# A nanobody against a Lactobacillaceae acylphosphatase

Our target is an acylphosphatase from Lactobacillaceae: MRKEIYLYGDTSFGGAKYFAQQNAMTLNLTGLSKKDKEKIIIEVQGPESTLDKYLKKVSKGSPFFKVTKVESKDIDEVSKEKTFAIK

Our binder starts as this nanobody: QVQLQESGGGLVQAGGSLRLSCAASGSTGSIDAMGWYRQAPGKLRELVAAINTRGKTKYADSVKGRFTISRDNAKNTVYLQMNSLKAEDTAVYYCNALLFEDSGMLDYWGQGTQVTVSS

Backbone model:
Amino acid sequence: MRKEIYLYGDTSFGGAKYFAQQNAMTLNLTGLSKKDKEKIIIEVQGPESTLDKYLKKVSKGSPFFKVTKVESKDIDEVSKEKTFAIK
Amino acid sequence: QVQLQESGGGLVQAGGSLRLSCAASGSTGSIDAMGWYRQAPGKLRELVAAINTRGKTKYADSVKGRFTISRDNAKNTVYLQMNSLKAEDTAVYYCNALLFEDSGMLDYWGQGTQVTVSS
């Protein structure tokens, strides 16, 4: 299963993409993260129950990235993805 | 490999001021942010202030308006100016440096400096 997640918030300090990656790597999920102005766009792939845990975790944000709004939808899987990339 | 050296802690009366310094050495060109955390006895370590390479800052709500983080890029040193100190600010203050790596975030910590605010 693959999800596209938008985390809205102030991204100006930096590190929000790496926050998304670190949480994915801890859960053995693959995907990518990228910054688009005042949001981080995440694509994350793995088991549905693990993706639900990931979404809950990243929605809480970090001391450097306060999440003000979250959007999520299911998207098509990517075959043979082995990493979580920073784009 | 980054080494952090803190200084400037001590004993001060409530309402007083202290300035903490943290000098970074080693591979300092890869540091993306530096900052200060504190830990009081029986409490979790918390962010106090941070500054990134572009000058953006973050502060804990409890210190906004009283503390100011700044840095001297030429000396790879960050400072925490602490004004209007309260007893609640008593803690060990730790310098922190963050590096954003392809595989995640990597952080380095100083040994800590004690700040004690007497009433």

We number each chain sequentially, without an antibody numbering scheme. Every structure and outcome here is computed from models of the complex, and none is measured.

The site spans a target loop from Asp10 to Gly15, another carrying Pro63 and Phe64, and a helix bearing Tyr18, Gln21 and Gln22. The binder's CDR2 gathers around Phe13, its framework Leu47 rests on Pro63 and Phe64, and CDR3 reaches toward the helix. We compare each mutant with the reference, meaning the best design so far.

## CDR2 and the helix-facing CDR3

We begin with N52K and D102E, and the mutant ranks lower. In the reference, the binder's Asn52 packs against target Phe13 and hydrogen-bonds to its backbone, while Asp102 grazes Gln21. The mutant has no reliable pose, so we cannot say which longer side chain is responsible.

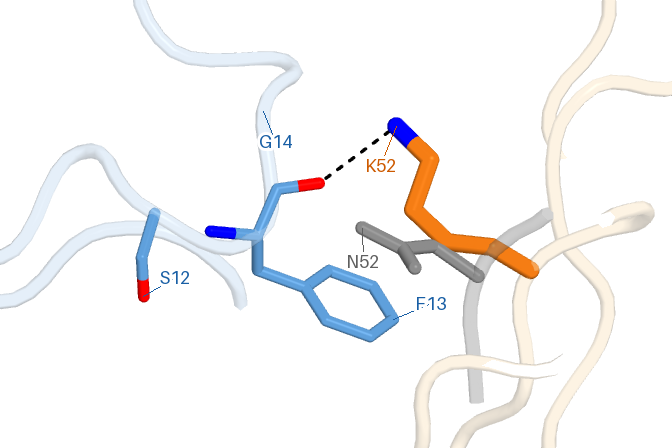
N52K beside target Ser12, Phe13 and Gly14, with the old side chain gray, the new one orange and the target's residues blue. Only one of the repeated predictions is pictured each time, with dashes for its possible hydrogen bonds; a bond that most other predictions lack is treated as absent in the text.

With E101L and D102K, the modelled interaction gets stronger, and this becomes our reference. The binder's Glu101 only brushed target Tyr18; leucine brushes Gln21 too, and the backbone of Lys102 hydrogen-bonds to Gln21. Elsewhere, binder Lys56 gains a hydrogen bond to Ser12, and Met105 settles against Gln22. Shedding negative charge may suit the helix, though the edits share the credit.

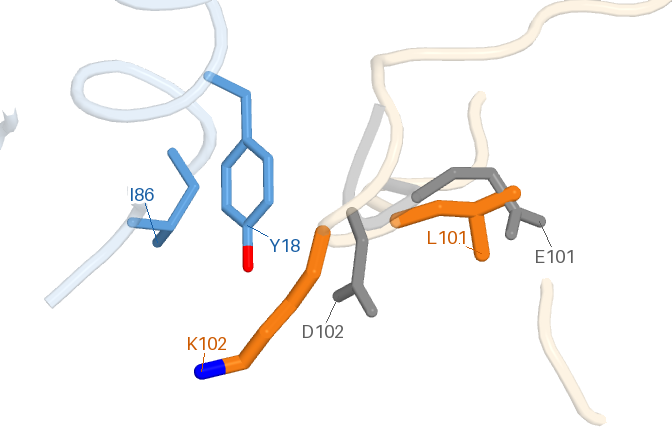
E101L and D102K with target Tyr18 and Ile86.

F100S with G104N ranks far worse. The binder's Phe100 lay across target Gly14, Gly15 and Tyr18, while Gly104 hardly reached Gln21. Glycines leave backbone exposed for a flat ring to cover, which serine cannot do. That is a plausible cost, but we have two edits and no trustworthy pose.

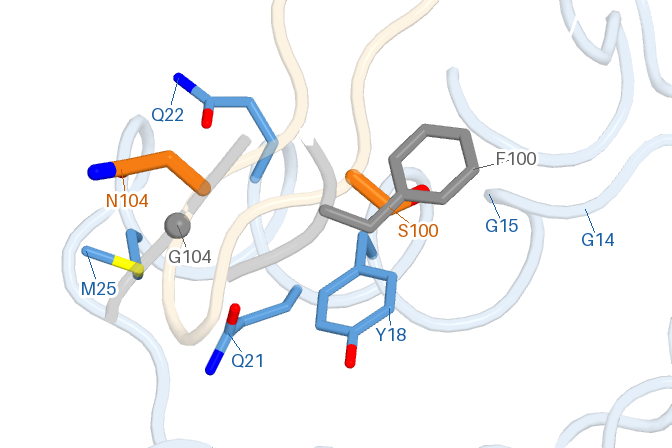
F100S and G104N near target Gly14, Gly15, Tyr18 and Gln21.

The pair N52F and K58W is predicted to bind much worse. It removes the binder's Asn52 hydrogen bond and the salt bridge from its Lys58 to target Asp10. Two large rings may also crowd Phe13, although the model finds no convincing arrangement to inspect.

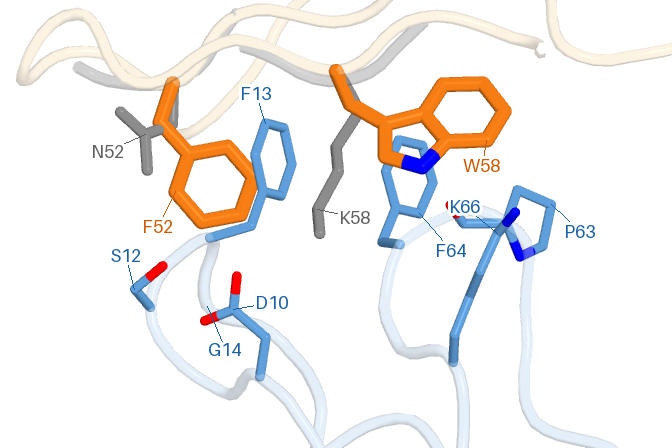
N52F and K58W laid onto the earlier design's pose, near target Asp10, Phe13 and Phe64.

K102Y, on its own, ranks lower. The binder's backbone still hydrogen-bonds to target Gln21, so the contacts do not explain the drop. We keep lysine.

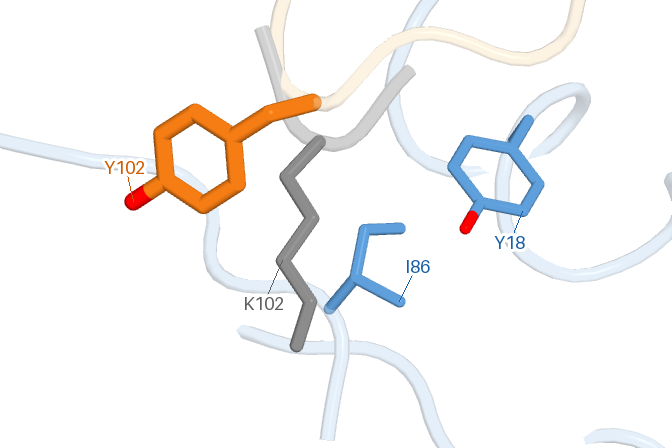
K102Y with target Tyr18 and Ile86.

## Around the target's aromatic rings

Next comes K58L, which ranks higher and becomes the reference. The binder's lysine paired with target Asp10 and leaned on Phe13. Leucine gives up that salt bridge but touches both Phe13 and Phe64, while binder Leu47 loses contact with Phe64. A nonpolar side chain between the rings seems to be worth more here than the charge pair.

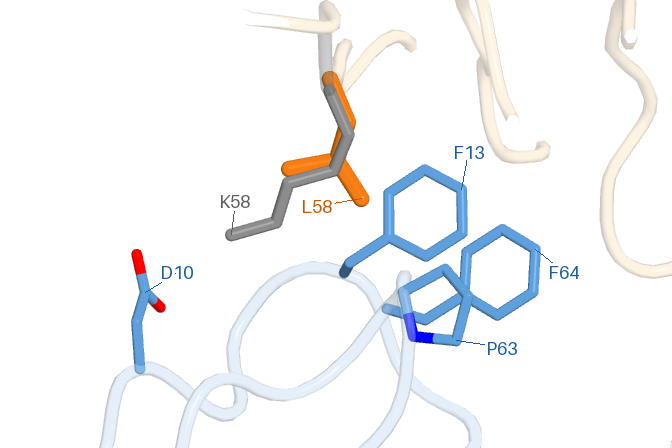
K58L among target Asp10, Phe13, Pro63 and Phe64.

Combine A50V with M105F, and the modelled interaction gets far weaker. In the reference, the binder's Ala50 fits against target Phe13 and Phe64, and Met105 now rests on Tyr18. Either snug contact might object to a bulkier, stiffer side chain, but the pose is too uncertain to tell us.

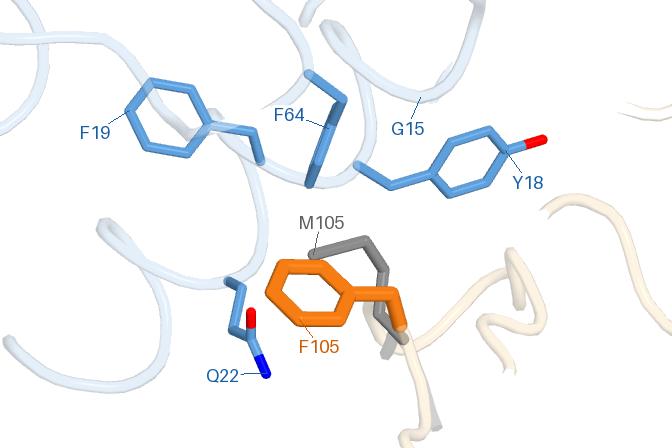
M105F near target Tyr18, Phe19, Gln22 and Phe64.

G104T is predicted to bind better, and we carry it forward. The binder's glycine skimmed target Gln21, and threonine adds only a light touch on Tyr18. Its neighbors change more: the backbone of Leu101 now hydrogen-bonds to Tyr18, and that of Ser103 takes over from Lys102 in bonding to Gln21. Threonine, being less flexible, may help shape CDR3 against the helix.

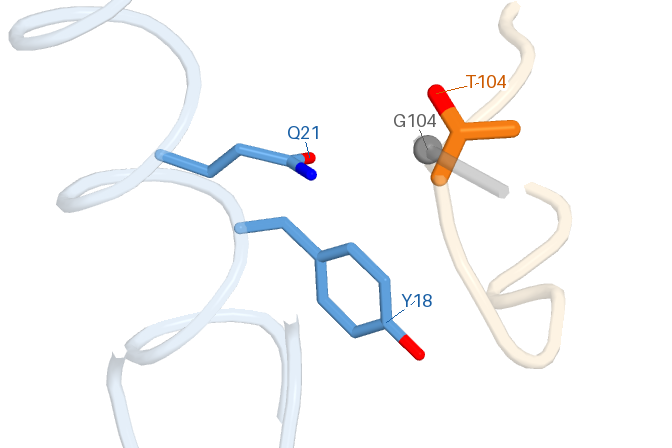
G104T near target Tyr18 and Gln21, with the old binder laid onto the new pose.

## The Ser12 loop and CDR1

R54H together with K56V ranks far lower. In this reference, the binder's Arg54 hydrogen-bonds to the backbone of target Ser12. Its Lys56 also bonds to Ser12, packs against Phe13 and now supplies a salt bridge to Asp10. Histidine makes no lasting contact and valine keeps only the packing, so the lost polar links are the likely cost.

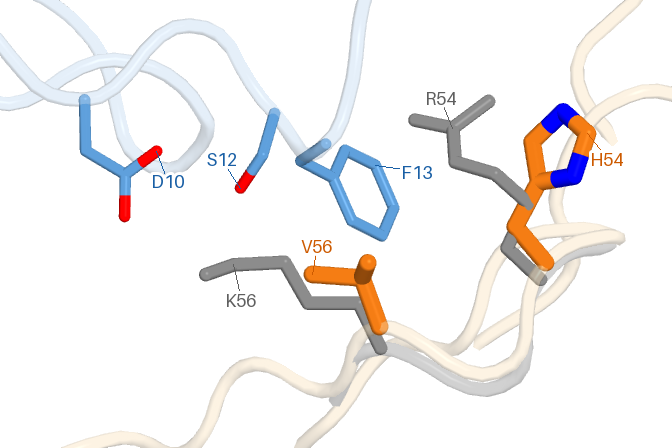
R54H and K56V beside target Asp10, Ser12 and Phe13.

In CDR1, A33I strengthens the modelled interaction and gives us a new reference. The binder's alanine touched target Phe13, whereas isoleucine reaches Phe64 as well. We can infer that there is room here for a branched hydrophobic group spanning both rings.

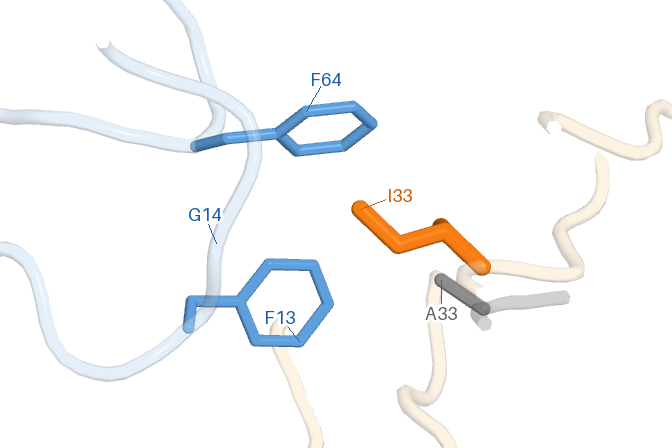
A33I with target Phe13, Gly14 and Phe64.

Trim that side chain with I33V, and the ranking is about the same. Valine still meets target Phe13 and Phe64, suggesting that reaching both matters more than the extra carbon. Isoleucine stays.

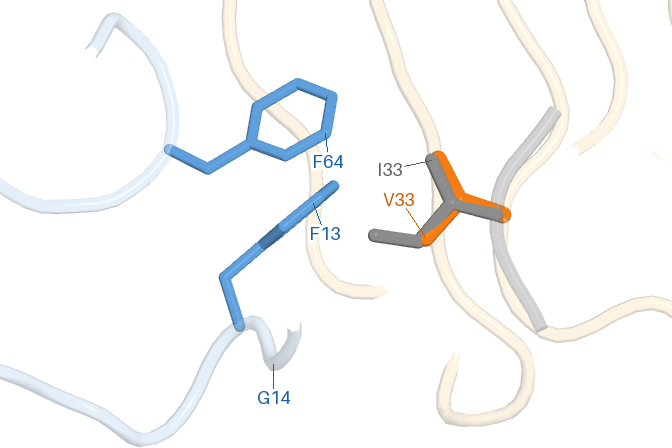
I33V with target Phe13, Gly14 and Phe64.

## The edges of CDR2 and CDR3

R54G with D107Q also leaves the ranking essentially unchanged, and we keep the reference. Neither binder position holds a steady target contact before or after. Arg54 has already let go of Ser12 in this reference, which hints that Lys56 was the greater loss in the earlier pair.

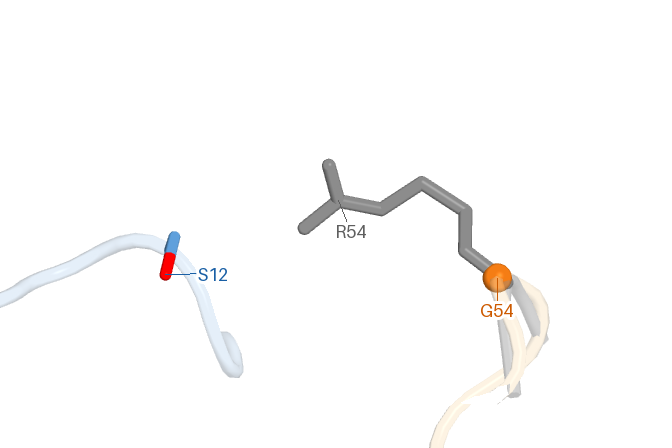
R54G near target Ser12.

N52K returns, now with K102E, and the mutant is predicted to bind worse. The binder's Lys52 preserves both the packing and the backbone hydrogen bond at target Phe13. Position 102 grazed Ile86 and, as glutamate, grazes Tyr18 too. Meanwhile, binder Lys56 loses its salt bridge to Asp10, which may explain the decline. Both mutants with Lys52 also carry Glu102, so we cannot separate their effects.

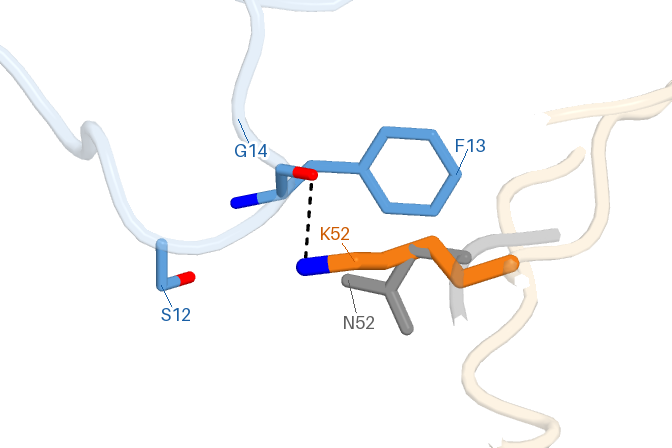
N52K beside target Ser12, Phe13 and Gly14.

For N52M with T104D, the ranking is much worse and no dependable pose emerges. Methionine cannot make a side-chain hydrogen bond like the one binder Asn52 offers the Phe13 backbone. Aspartate puts a charge where Thr104 brushed target Tyr18 and Gln21. Either could be responsible.

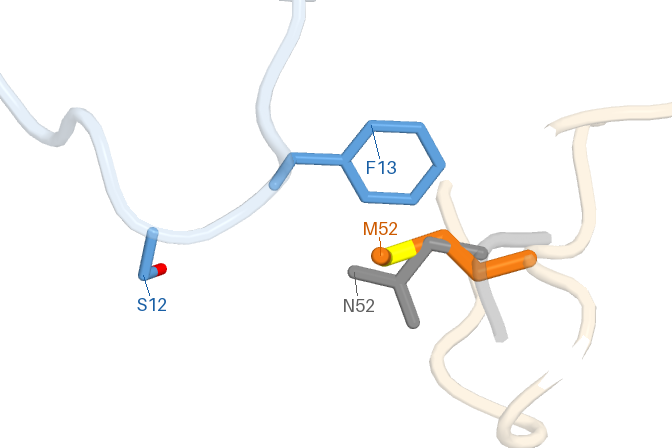
N52M beside target Ser12 and Phe13.

S103T plus D107Q ranks about level with the reference, which we retain. The binder's position 103 bonds to target Gln21 through its backbone, and threonine does so just as serine did. Position 107 again has no stable contact.

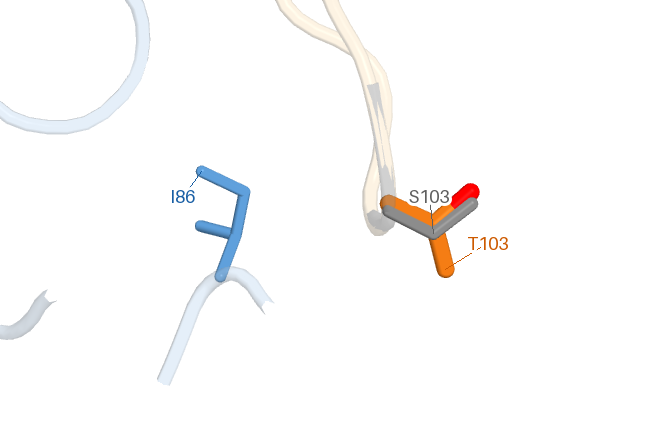
S103T with target Ile86.

With K56L and F100W, the modelled interaction weakens sharply, leaving no credible pose. Leucine cannot reproduce binder Lys56's polar links to target Asp10 and Ser12. Tryptophan may also be too large for Phe100's place over Gly14, Gly15 and Tyr18, though neither edit is tested alone.

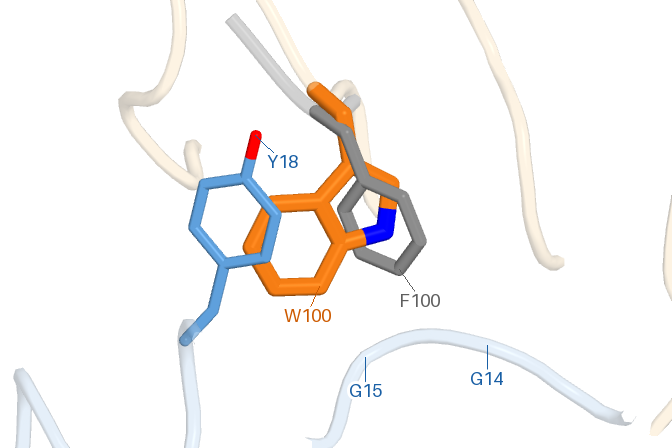
F100W laid onto the earlier design's pose, near target Gly14, Gly15 and Tyr18.

## The whole interface

The best design carries A33I, K58L, E101L, D102K and G104T. It ranks far higher than the start, and its interface is predicted with confidence.

Here is its sequence: QVQLQESGGGLVQAGGSLRLSCAASGSTGSIDIMGWYRQAPGKLRELVAAINTRGKTLYADSVKGRFTISRDNAKNTVYLQMNSLKAEDTAVYYCNALLFLKSTMLDYWGQGTQVTVSS

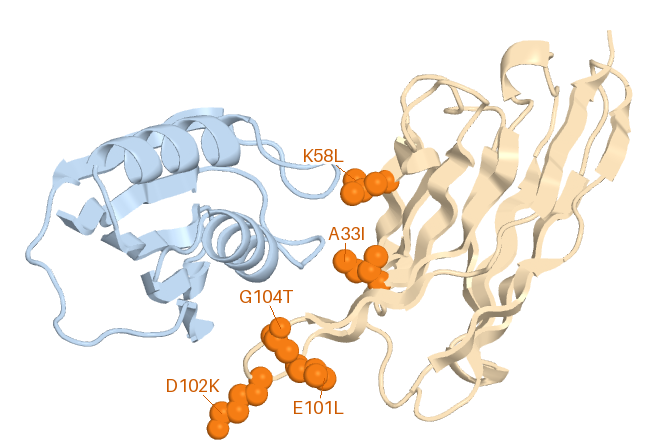
The whole final complex, with the target pale blue, the binder pale orange and the side chains that differ from the start as orange spheres.

So what does this target want? The predictions favor hydrophobic cover for its Phe13 and Phe64: isoleucine or valine at binder position 33 and leucine at 58, alongside Leu47, Ala50 and Leu98. Beside that patch, they favor keeping binder Asn52 for the Phe13 backbone and Lys56 for Asp10 and Ser12.

Toward the helix, they favor binder Phe100 over the target's glycines, Met105 against Tyr18, and a CDR3 with Leu101, Lys102 and Thr104 whose backbone bonds to Tyr18 and Gln21. Positions 54 and 107 look tolerant, and 103 accepts serine or threonine.

The predictions argue against tyrosine at 102. More tentatively, because the evidence comes from paired edits, they suggest avoiding extra bulk at 50, 52 and 105, a much smaller or larger residue at 100, a nonpolar one at 56, and acidic side chains at 101, 102 and 104.